The target is a RapZ C-terminal domain-containing protein from Lentzea.

Target sequence: MKNTVLYRLISFSYLHNQPPEADLLFDVRRTMHEPPVFAGDLAGVDGRDHEVQQAVMAHPTAEAVVHLGTVFADTMSFQDKSCVIAIGCSHGRHRSVALVERLASELARFGLPTDVRHMRLELLENPPAGGGVG

Starting nanobody, numbered sequentially along the chain: QVQLVESGGGVVQAGGSLRLSCAASGSLSGHRAMAWYRQAPGNVRRLVAAIRSGNGATNYEDSVRGRFTISRDNAENTVSLQMNSLKPEDTAIYYCNVRQLDLSRIGPIESWGQGTQVTVSS

Predicted starting complex, target first:
């Protein structure tokens, strides 16, 4: 039953996904403005790209989200427990993805292994049968 | 305050091995992880391996998994990196790091060593 203590990090879109169940959830729709250079017009560029991540992390709320997520995971690790941390933004392509990627990097630096899912990007890359865009 | 001193770097041929050591002076009370990073010329410093305080869990960069082993000796307050099957792309300055969290501020509290050069010739 007990395999590995992995810290699950999930990005999602409030517009295109059902918000996942999580132990800690950050809704950044109102607390972080999307950098104007990436607003809506950058096909093929998402929060896994380092330039997008640097732009998102320039916002002081981003640093706070990463820090708080790190503190929560660190606290759970003292109890030998995993957790699920979810981060959501409107479109699920830039802010939430970048924050999850940076949180995963920070947890790795603390020796906390992670499992990352980007729910909106999964839908874009693997659309449901019969649900494609024409 | 913690001071970190790396040793064990040098020049080695591809396929060879090196063992890096990092001695910590000062208190490690409250630290969460010790780690090795590396920086190749013209690149940013990147995580190589980390070892968690308490449970000793480890995390490795994909390119070194299975070749490098991070370990800690609590009696001598040291962290080591055993590097096997070395490749020219492992050439870098290797840095020791200690990380702690502080709830009174944003971001980790960390200390760095001076670095030790590893050069892998083909």
């Amino acid at each position: 039953m007990k395999n590995t203590v992995l810290y699950r990090l999930i990005s999602f879109s409030y517009l295109h996904n059902q918000p996942p169940e999580a132990d800690l959830l950050f809704d950044v729709r109102r607390t972080m403005h999307e950098p104007p250079v990436f607003a809506g017009d950058l096909a093929g560029v998402d929060g896994r790209d380092h330039e997008v991540q640097q732009a998102v992390m320039a916002h002081p709320t981003a640093e706070a989200v990463v820090h708080l997520g790190t503190v929560f995971a660190d606290t759970m690790s003292f109890q030998d427990k995993s957790c699920v941390i979810a981060i959501g933004c409107s479109h699920g392509r830039h802010r939430s993805v970048a924050l999850v990627e940076r949180l995963a990097s920070e947890l790795a630096r603390f020796g906390l292994p992670t499992d990352v899912r980007h729910m909106r990007l999964e839908l874009l890359e693997n659309p449901p049968a019969g649900g494609g865009v024409g | 305050q913690v001071q970190l001193v790396e040793s064990g770097g040098g020049v080695v041929q591809a396929g060879g091995s090196l063992r890096l050591s990092c001695a910590a002076s000062g208190s490690l009370s409250g630290h969460r992880a010790m780690a090795w990073y590396r920086q190749a010329p013209g690149n940013v410093r990147r995580l190589v391996a980390a070892i968690r305080s308490g449970n000793g869990a480890t995390n490795y960069e994909d390119s070194v998994r299975g070749r490098f082993t991070i370990s800690r000796d609590n009696a001598e307050n040291t962290v080591s990196l055993q590097m096997n099957s070395l490749k020219p792309e492992d050439t870098a300055i290797y840095y020791c790091n200690v990380r702690q969290l502080d709830l009174s501020r944003i971001g980790p509290i960390e200390s760095w060593g001076q670095g030790t050069q590893v050069t892998v010739s083909s």

All structures and binding effects here are computed predictions, which only experiments could confirm.

## Variant 1: R32F/R99S/L101F

We begin with R32F/R99S/L101F, and the modelled interface deteriorates sharply. In the starting nanobody, R32 in CDR1 forms a salt bridge with target D74. In CDR3, R99 pairs with target E106, while L101 nestles against target T70, V71, D74 and F110. The variant cannot be placed reliably, so we have no new contacts to inspect. Giving up both salt bridges while enlarging the leucine may be too much at once. The starting design remains the current lead.

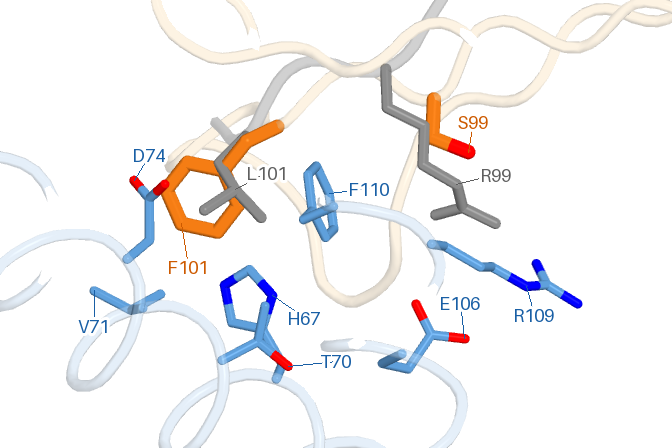
L101F and R99S near target V71, D74, E106 and F110, with old side chains in gray, new ones in orange and target residues in blue. These views use one predicted model apiece and draw its polar contacts as dashes; the text follows the consensus of the predictions, so the two can differ.

## Variant 2: R52N/D102E

R52N/D102E outperforms the starting design in silico and becomes the current lead. In CDR2, asparagine 52 replaces the arginine's salt bridge to target D74 with a hydrogen bond, and still bonds to target S77 and the F110 backbone. Binder R32 also lets go of D74, while H31 gains a hydrogen bond to it. Position 102 only grazes target H67, before and after. So neutral donors seem able to satisfy this aspartate, although neither substitution is tested alone.

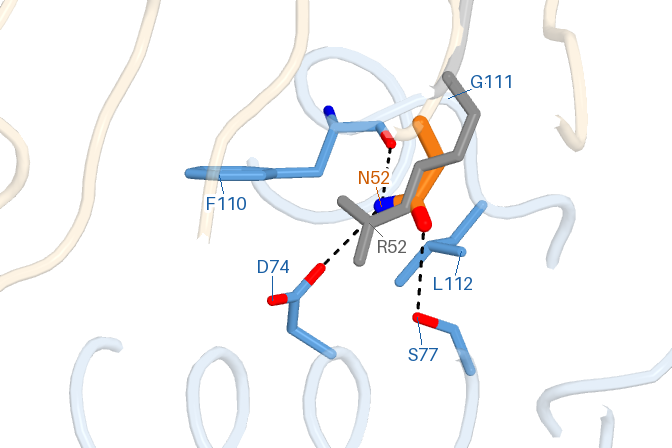
R52N beside target D74, S77, F110, G111 and L112.

## Variant 3: S53D/A57T/S104T

With S53D/A57T/S104T, predicted affinity is higher, and we carry all three forward. The clearest change is in CDR2: alanine 57 only skims the target's G111–P113 loop, whereas threonine hydrogen-bonds to the G111 backbone. Binder N55 also gains a bond to target Y7. Position 53 stays marginal to target F78, and position 104 makes no lasting contact. The new hydrogen bonds are a plausible source of the gain.

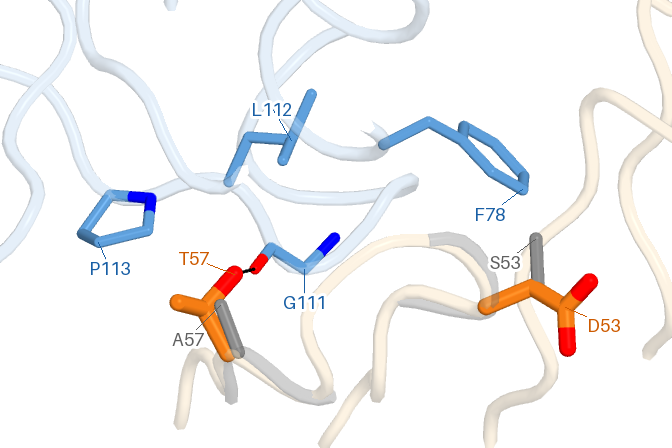
A57T and S53D with target F78, G111, L112 and P113.

## Variant 4: T57S/N59Q

T57S/N59Q is level with the current lead by the score, so we keep neither substitution. Serine 57 loses the bond to target G111, and glutamine 59 rests against target A108 and G111 just as asparagine does. This tempers our last explanation: the threonine's hydrogen bond appears dispensable.

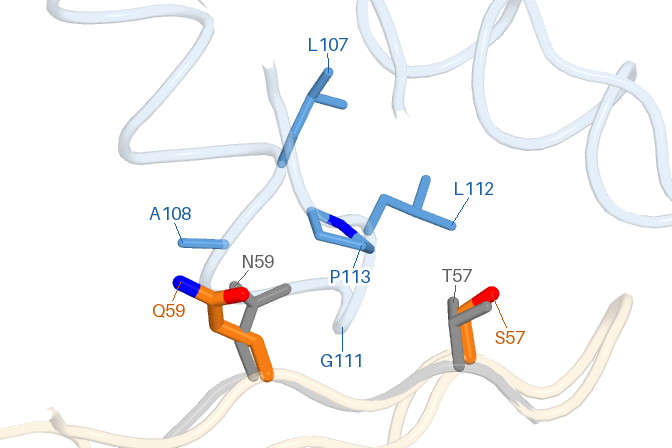
N59Q and T57S alongside target A108, G111, L112 and P113.

## Variant 5: G30I/A33V/T57A

For G30I/A33V/T57A, predicted affinity is essentially unchanged, and the current lead stays. In CDR1, isoleucine 30 reaches target F78, which glycine hardly meets, and valine 33 retains alanine's contact with target F110. Alanine 57 touches target G111 without bonding to it. The nanobody shifts, bringing its H31 against target V71 and F78 but drawing its L47 and A50 off target R109. The gains and losses may simply cancel.

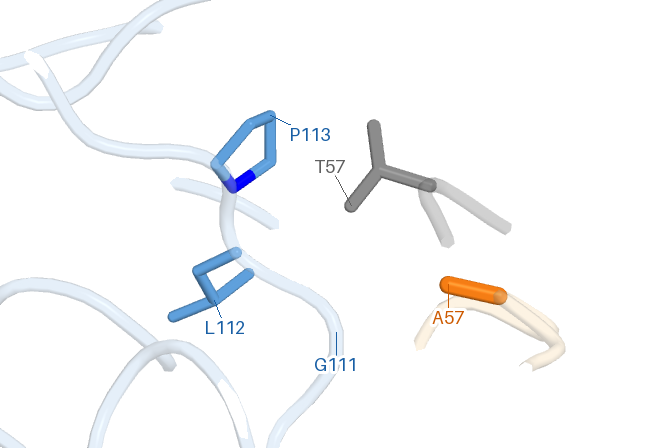
T57A next to target G111, L112 and P113.

## Variant 6: T57K/T58A/I106W

T57K/T58A/I106W underperforms badly in silico and is set aside. Binder positions 57 and 58 both lose their hydrogen bonds to target G111, the latter a bond between backbones, and N55 loses target Y7. In CDR3, tryptophan 106 keeps isoleucine's contacts with target E63, A64 and H67 and adds L68. A loosened CDR2 could explain the drop, though we cannot rule out a cost from the bulky tryptophan.

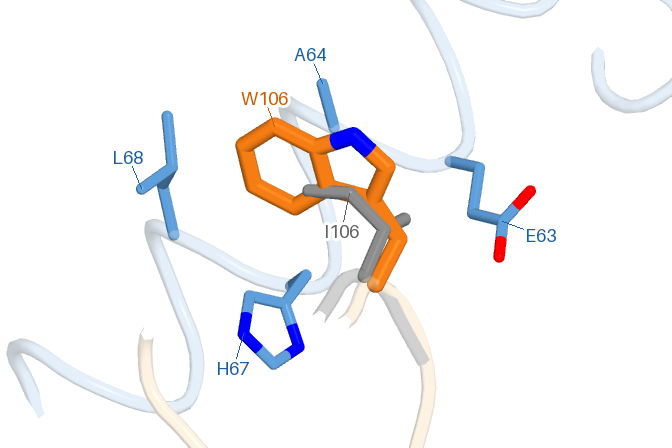
I106W with target E63, A64, H67 and L68.

## Variant 7: H31V/N55F/L101F

Next comes H31V/N55F/L101F, which is far inferior by the score and is also dropped. In the current lead, H31 hydrogen-bonds to target D74, N55 bonds to target Y7, and L101 sits against target H67, T70, V71 and F110. No dependable binding mode emerges for the variant. Valine and phenylalanine cannot supply those side-chain hydrogen bonds, and a ring at 101 may be too large. Both variants carrying L101F lose a reliable placement, but each has other changes too.

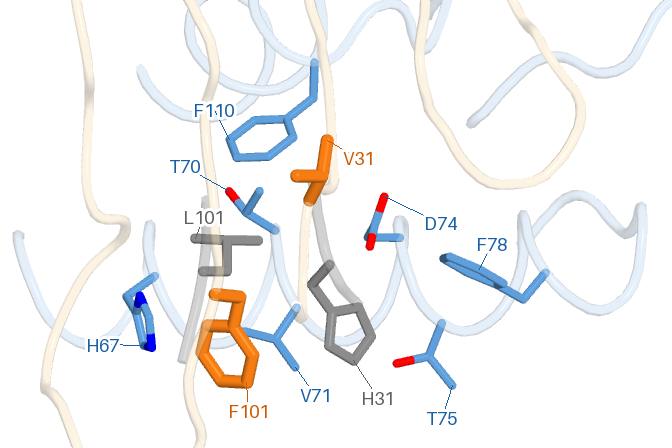
L101F and H31V, laid onto the earlier design's pose, near target H67, V71, D74 and F110.

## Variant 8: G30D/G54N/T57S

G30D/G54N/T57S leaves the modelled interface about as good as before, and the current lead holds. Asparagine 54 in CDR2 hydrogen-bonds to target D74 and S77, where glycine offers almost no contact. Against that, serine 57 gives up its bond to target G111, binder N55 loses target Y7, and aspartate 30 stays at the fringe. Adding hydrogen bonds in one place need not bring a net gain.

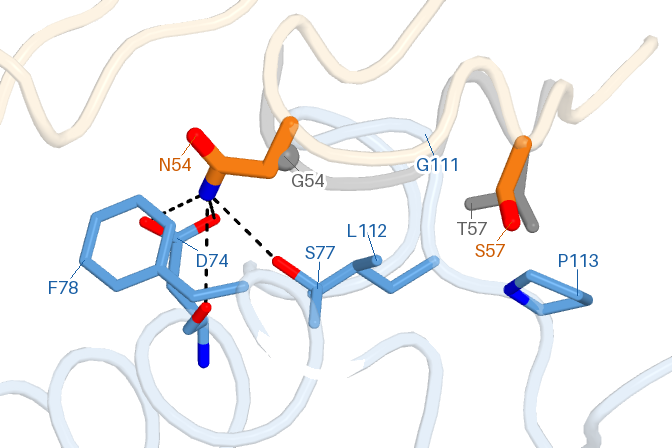
T57S and G54N with target D74, S77, F78 and the G111–P113 loop.

## Variant 9: I51E/T57V

Predicted affinity is much lower with I51E/T57V, so neither is kept. Valine resembles threonine in shape but lacks the hydroxyl, and it trades the bond to target G111 for contacts with target N3, L112 and P113. Yet serine and alanine also lose that bond without such a penalty. Binder I51 scarcely meets the target, and glutamate makes no stable contact. Position 51 usually faces a nanobody's core, so a charge there may unsettle CDR2.

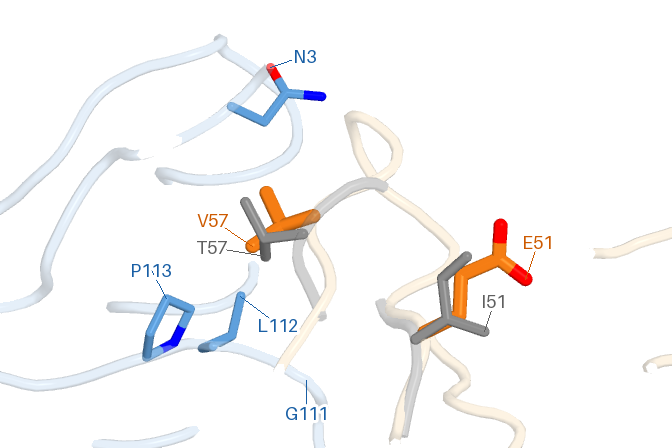
T57V and I51E with target N3, G111, L112 and P113.

## Variant 10: T57H/R99Y

With T57H/R99Y, the modelled interface deteriorates greatly, and we stay with the current lead. Histidine 57 gives up the bond to target G111 and touches target V5, while binder N52 loses its hold on target S77 and G111. Tyrosine 99 replaces arginine's salt bridge to target E106 with a hydrogen bond and still lies against target R109 and F110. The disturbance in CDR2 suggests histidine fits poorly, but this pair cannot separate the two effects.

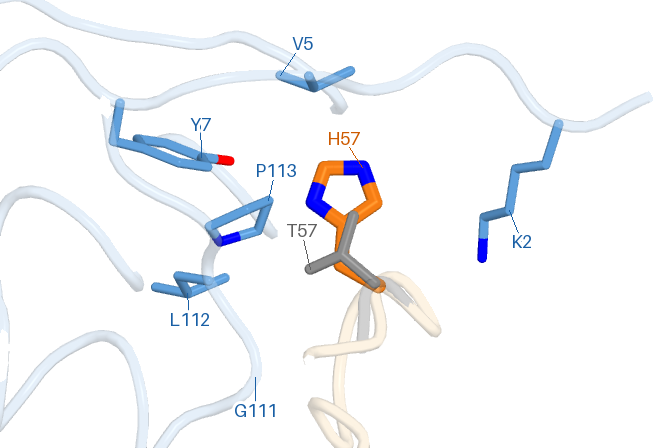
T57H amid target V5, Y7, G111, L112 and P113.

## Variant 11: G30I/A33V/R99Y

G30I/A33V/R99Y is superior by the score and takes over as the current lead. We see the same kind of shift as in variant 5, with binder I30 and H31 meeting target F78 and V33 against target F110. Tyrosine 99 hydrogen-bonds to target E106 and covers R109 and F110, without arginine's positive charge beside R109. Relieving that repulsion may help. Each substitution has appeared before in a variant that brought no gain, both times with T57 replaced, so context evidently matters.

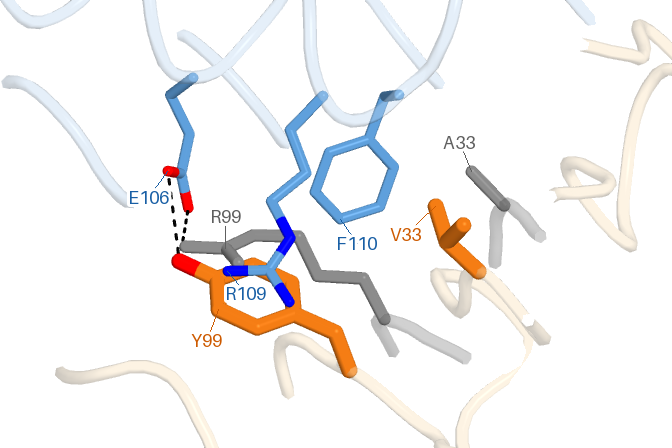
R99Y and A33V facing target E106, R109 and F110.

## Variant 12: V33I/N55L

V33I/N55L underperforms the current lead in silico and is not adopted. Isoleucine 33 adds target R109 to valine's contact with F110. Leucine 55 still touches target S77 but cannot make asparagine's hydrogen bond to it, and binder L103 comes away from target V71. The extra hydrophobic bulk apparently fails to repay those losses.

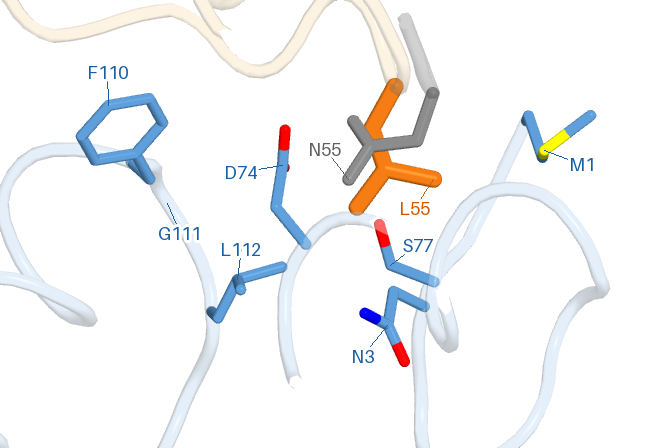
N55L with target D74, S77, F110, G111 and L112.

## Variant 13: H31I/L103V/G107Y

H31I/L103V/G107Y gives a far lower predicted affinity, and the current lead stands. Binder H31 normally bonds to target D74 while touching V71, T75 and F78. In CDR3, L103 meets target V71, and the G107 backbone bonds to target H67. The variant's position on the target is too uncertain to read contacts from. Losing the histidine's donor could matter, as in variant 7, and so could putting a large ring where glycine approaches the helix.

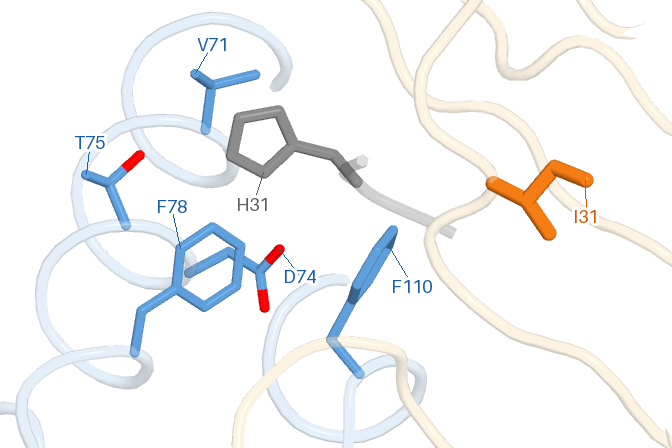
H31I, laid onto the earlier design's pose, near target V71, D74, T75 and F78.

## Variant 14: R105K/I106T

The modelled interface deteriorates with R105K/I106T, and we discard both. Lysine 105 preserves arginine's backbone hydrogen bond to target H67. Threonine 106, however, reaches only target A64, where isoleucine also covers E63 and H67, and binder G107 loses its backbone bond to H67. The smaller, more polar side chain probably supports this stretch of CDR3 less well.

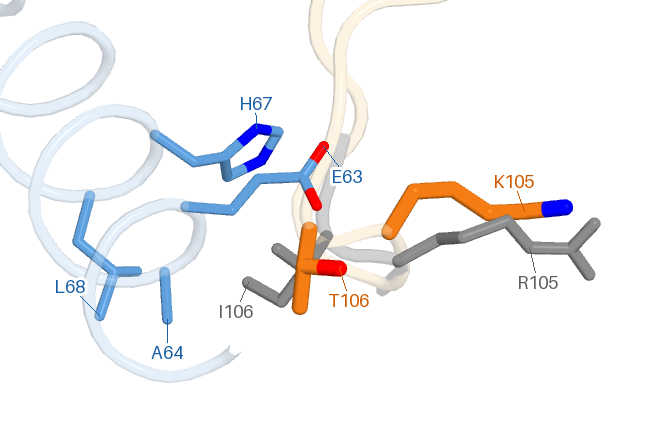
I106T and R105K beside target E63, A64, H67 and L68.

## Variant 15: I30G/N52R/T57K

By the score, I30G/N52R/T57K is far inferior, and the current lead is unchanged. Arginine 52 restores the salt bridge to target D74, and lysine 57, replacing threonine's contact with target G111, forms another with target D80. But glycine 30 largely gives up target F78, binder N55 leaves target S77, and L103 leaves target V71. The long charged side chains may find partners at the expense of the surrounding fit.

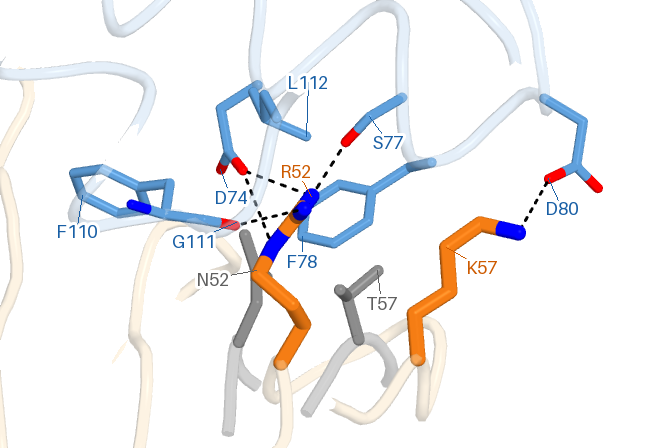
N52R and T57K with target D74, S77, D80, F110 and G111.

## Variant 16: Y99S/L101Y/R105K

Y99S/L101Y/R105K underperforms by a wide margin in silico and is not carried forward. Serine 99 bonds to target R109 but surrenders tyrosine's contacts with E106 and F110. Tyrosine 101 keeps leucine's partners and picks up the bond to target E106. Meanwhile, lysine 105 loses the backbone bond to target H67, and binder L103 slips off target V71. Moving the ring from 99 to 101 seems a poor exchange, perhaps because it displaces neighbouring residues.

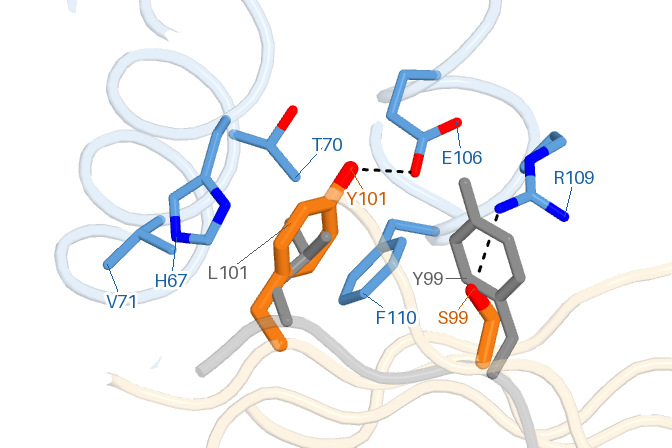
L101Y and Y99S with target H67, V71, E106, R109 and F110.

## What this target wants

The best design is variant 11, which carries G30I/A33V/R52N/S53D/A57T/R99Y/D102E/S104T. Its interface is modelled with confidence, and its predicted affinity is far higher than that of the starting nanobody.

Final sequence: QVQLVESGGGVVQAGGSLRLSCAASGSLSIHRVMAWYRQAPGNVRRLVAAINDGNGTTNYEDSVRGRFTISRDNAENTVSLQMNSLKPEDTAIYYCNVYQLELTRIGPIESWGQGTQVTVSS

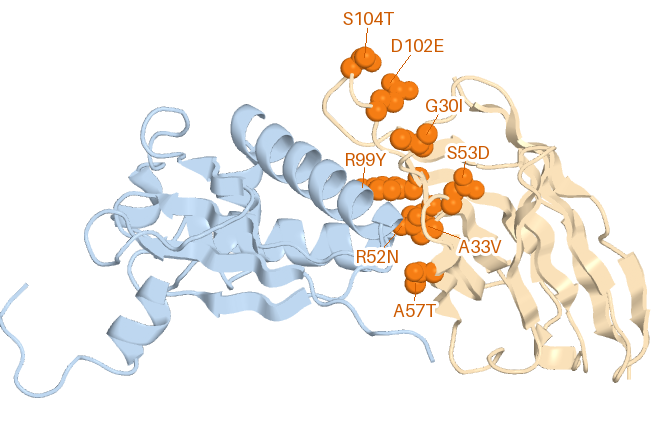
The whole final complex, with the target in pale blue, the binder in pale orange and side chains that differ from the start as orange spheres.

Because substitutions always come in groups, the preferences at single positions are inferences. The predictions favor hydrophobic cover for target V71, F78 and F110, supplied by binder I30, V33, L101 and L103. They favor compact hydrogen-bond donors around target D74 and S77, namely binder H31, N52 and N55. At position 99, tyrosine suits target E106, R109 and F110 in the right context, and binder E110 forms a salt bridge with R109. Along the target helix at E63–H67, binder I106 provides the packing, while the backbones of E102, R105 and G107 bond to H67. Position 57 appears to need threonine, serine or alanine beside the target's G111 loop.

The predictions discourage aromatic rings at binder position 101, hydrophobic replacements for H31 or N55, serine at 99, a charge at 51, and lysine, histidine or valine at 57. Overall, they favor a close fit with well-placed neutral hydrogen bonds over additional bulk or salt bridges.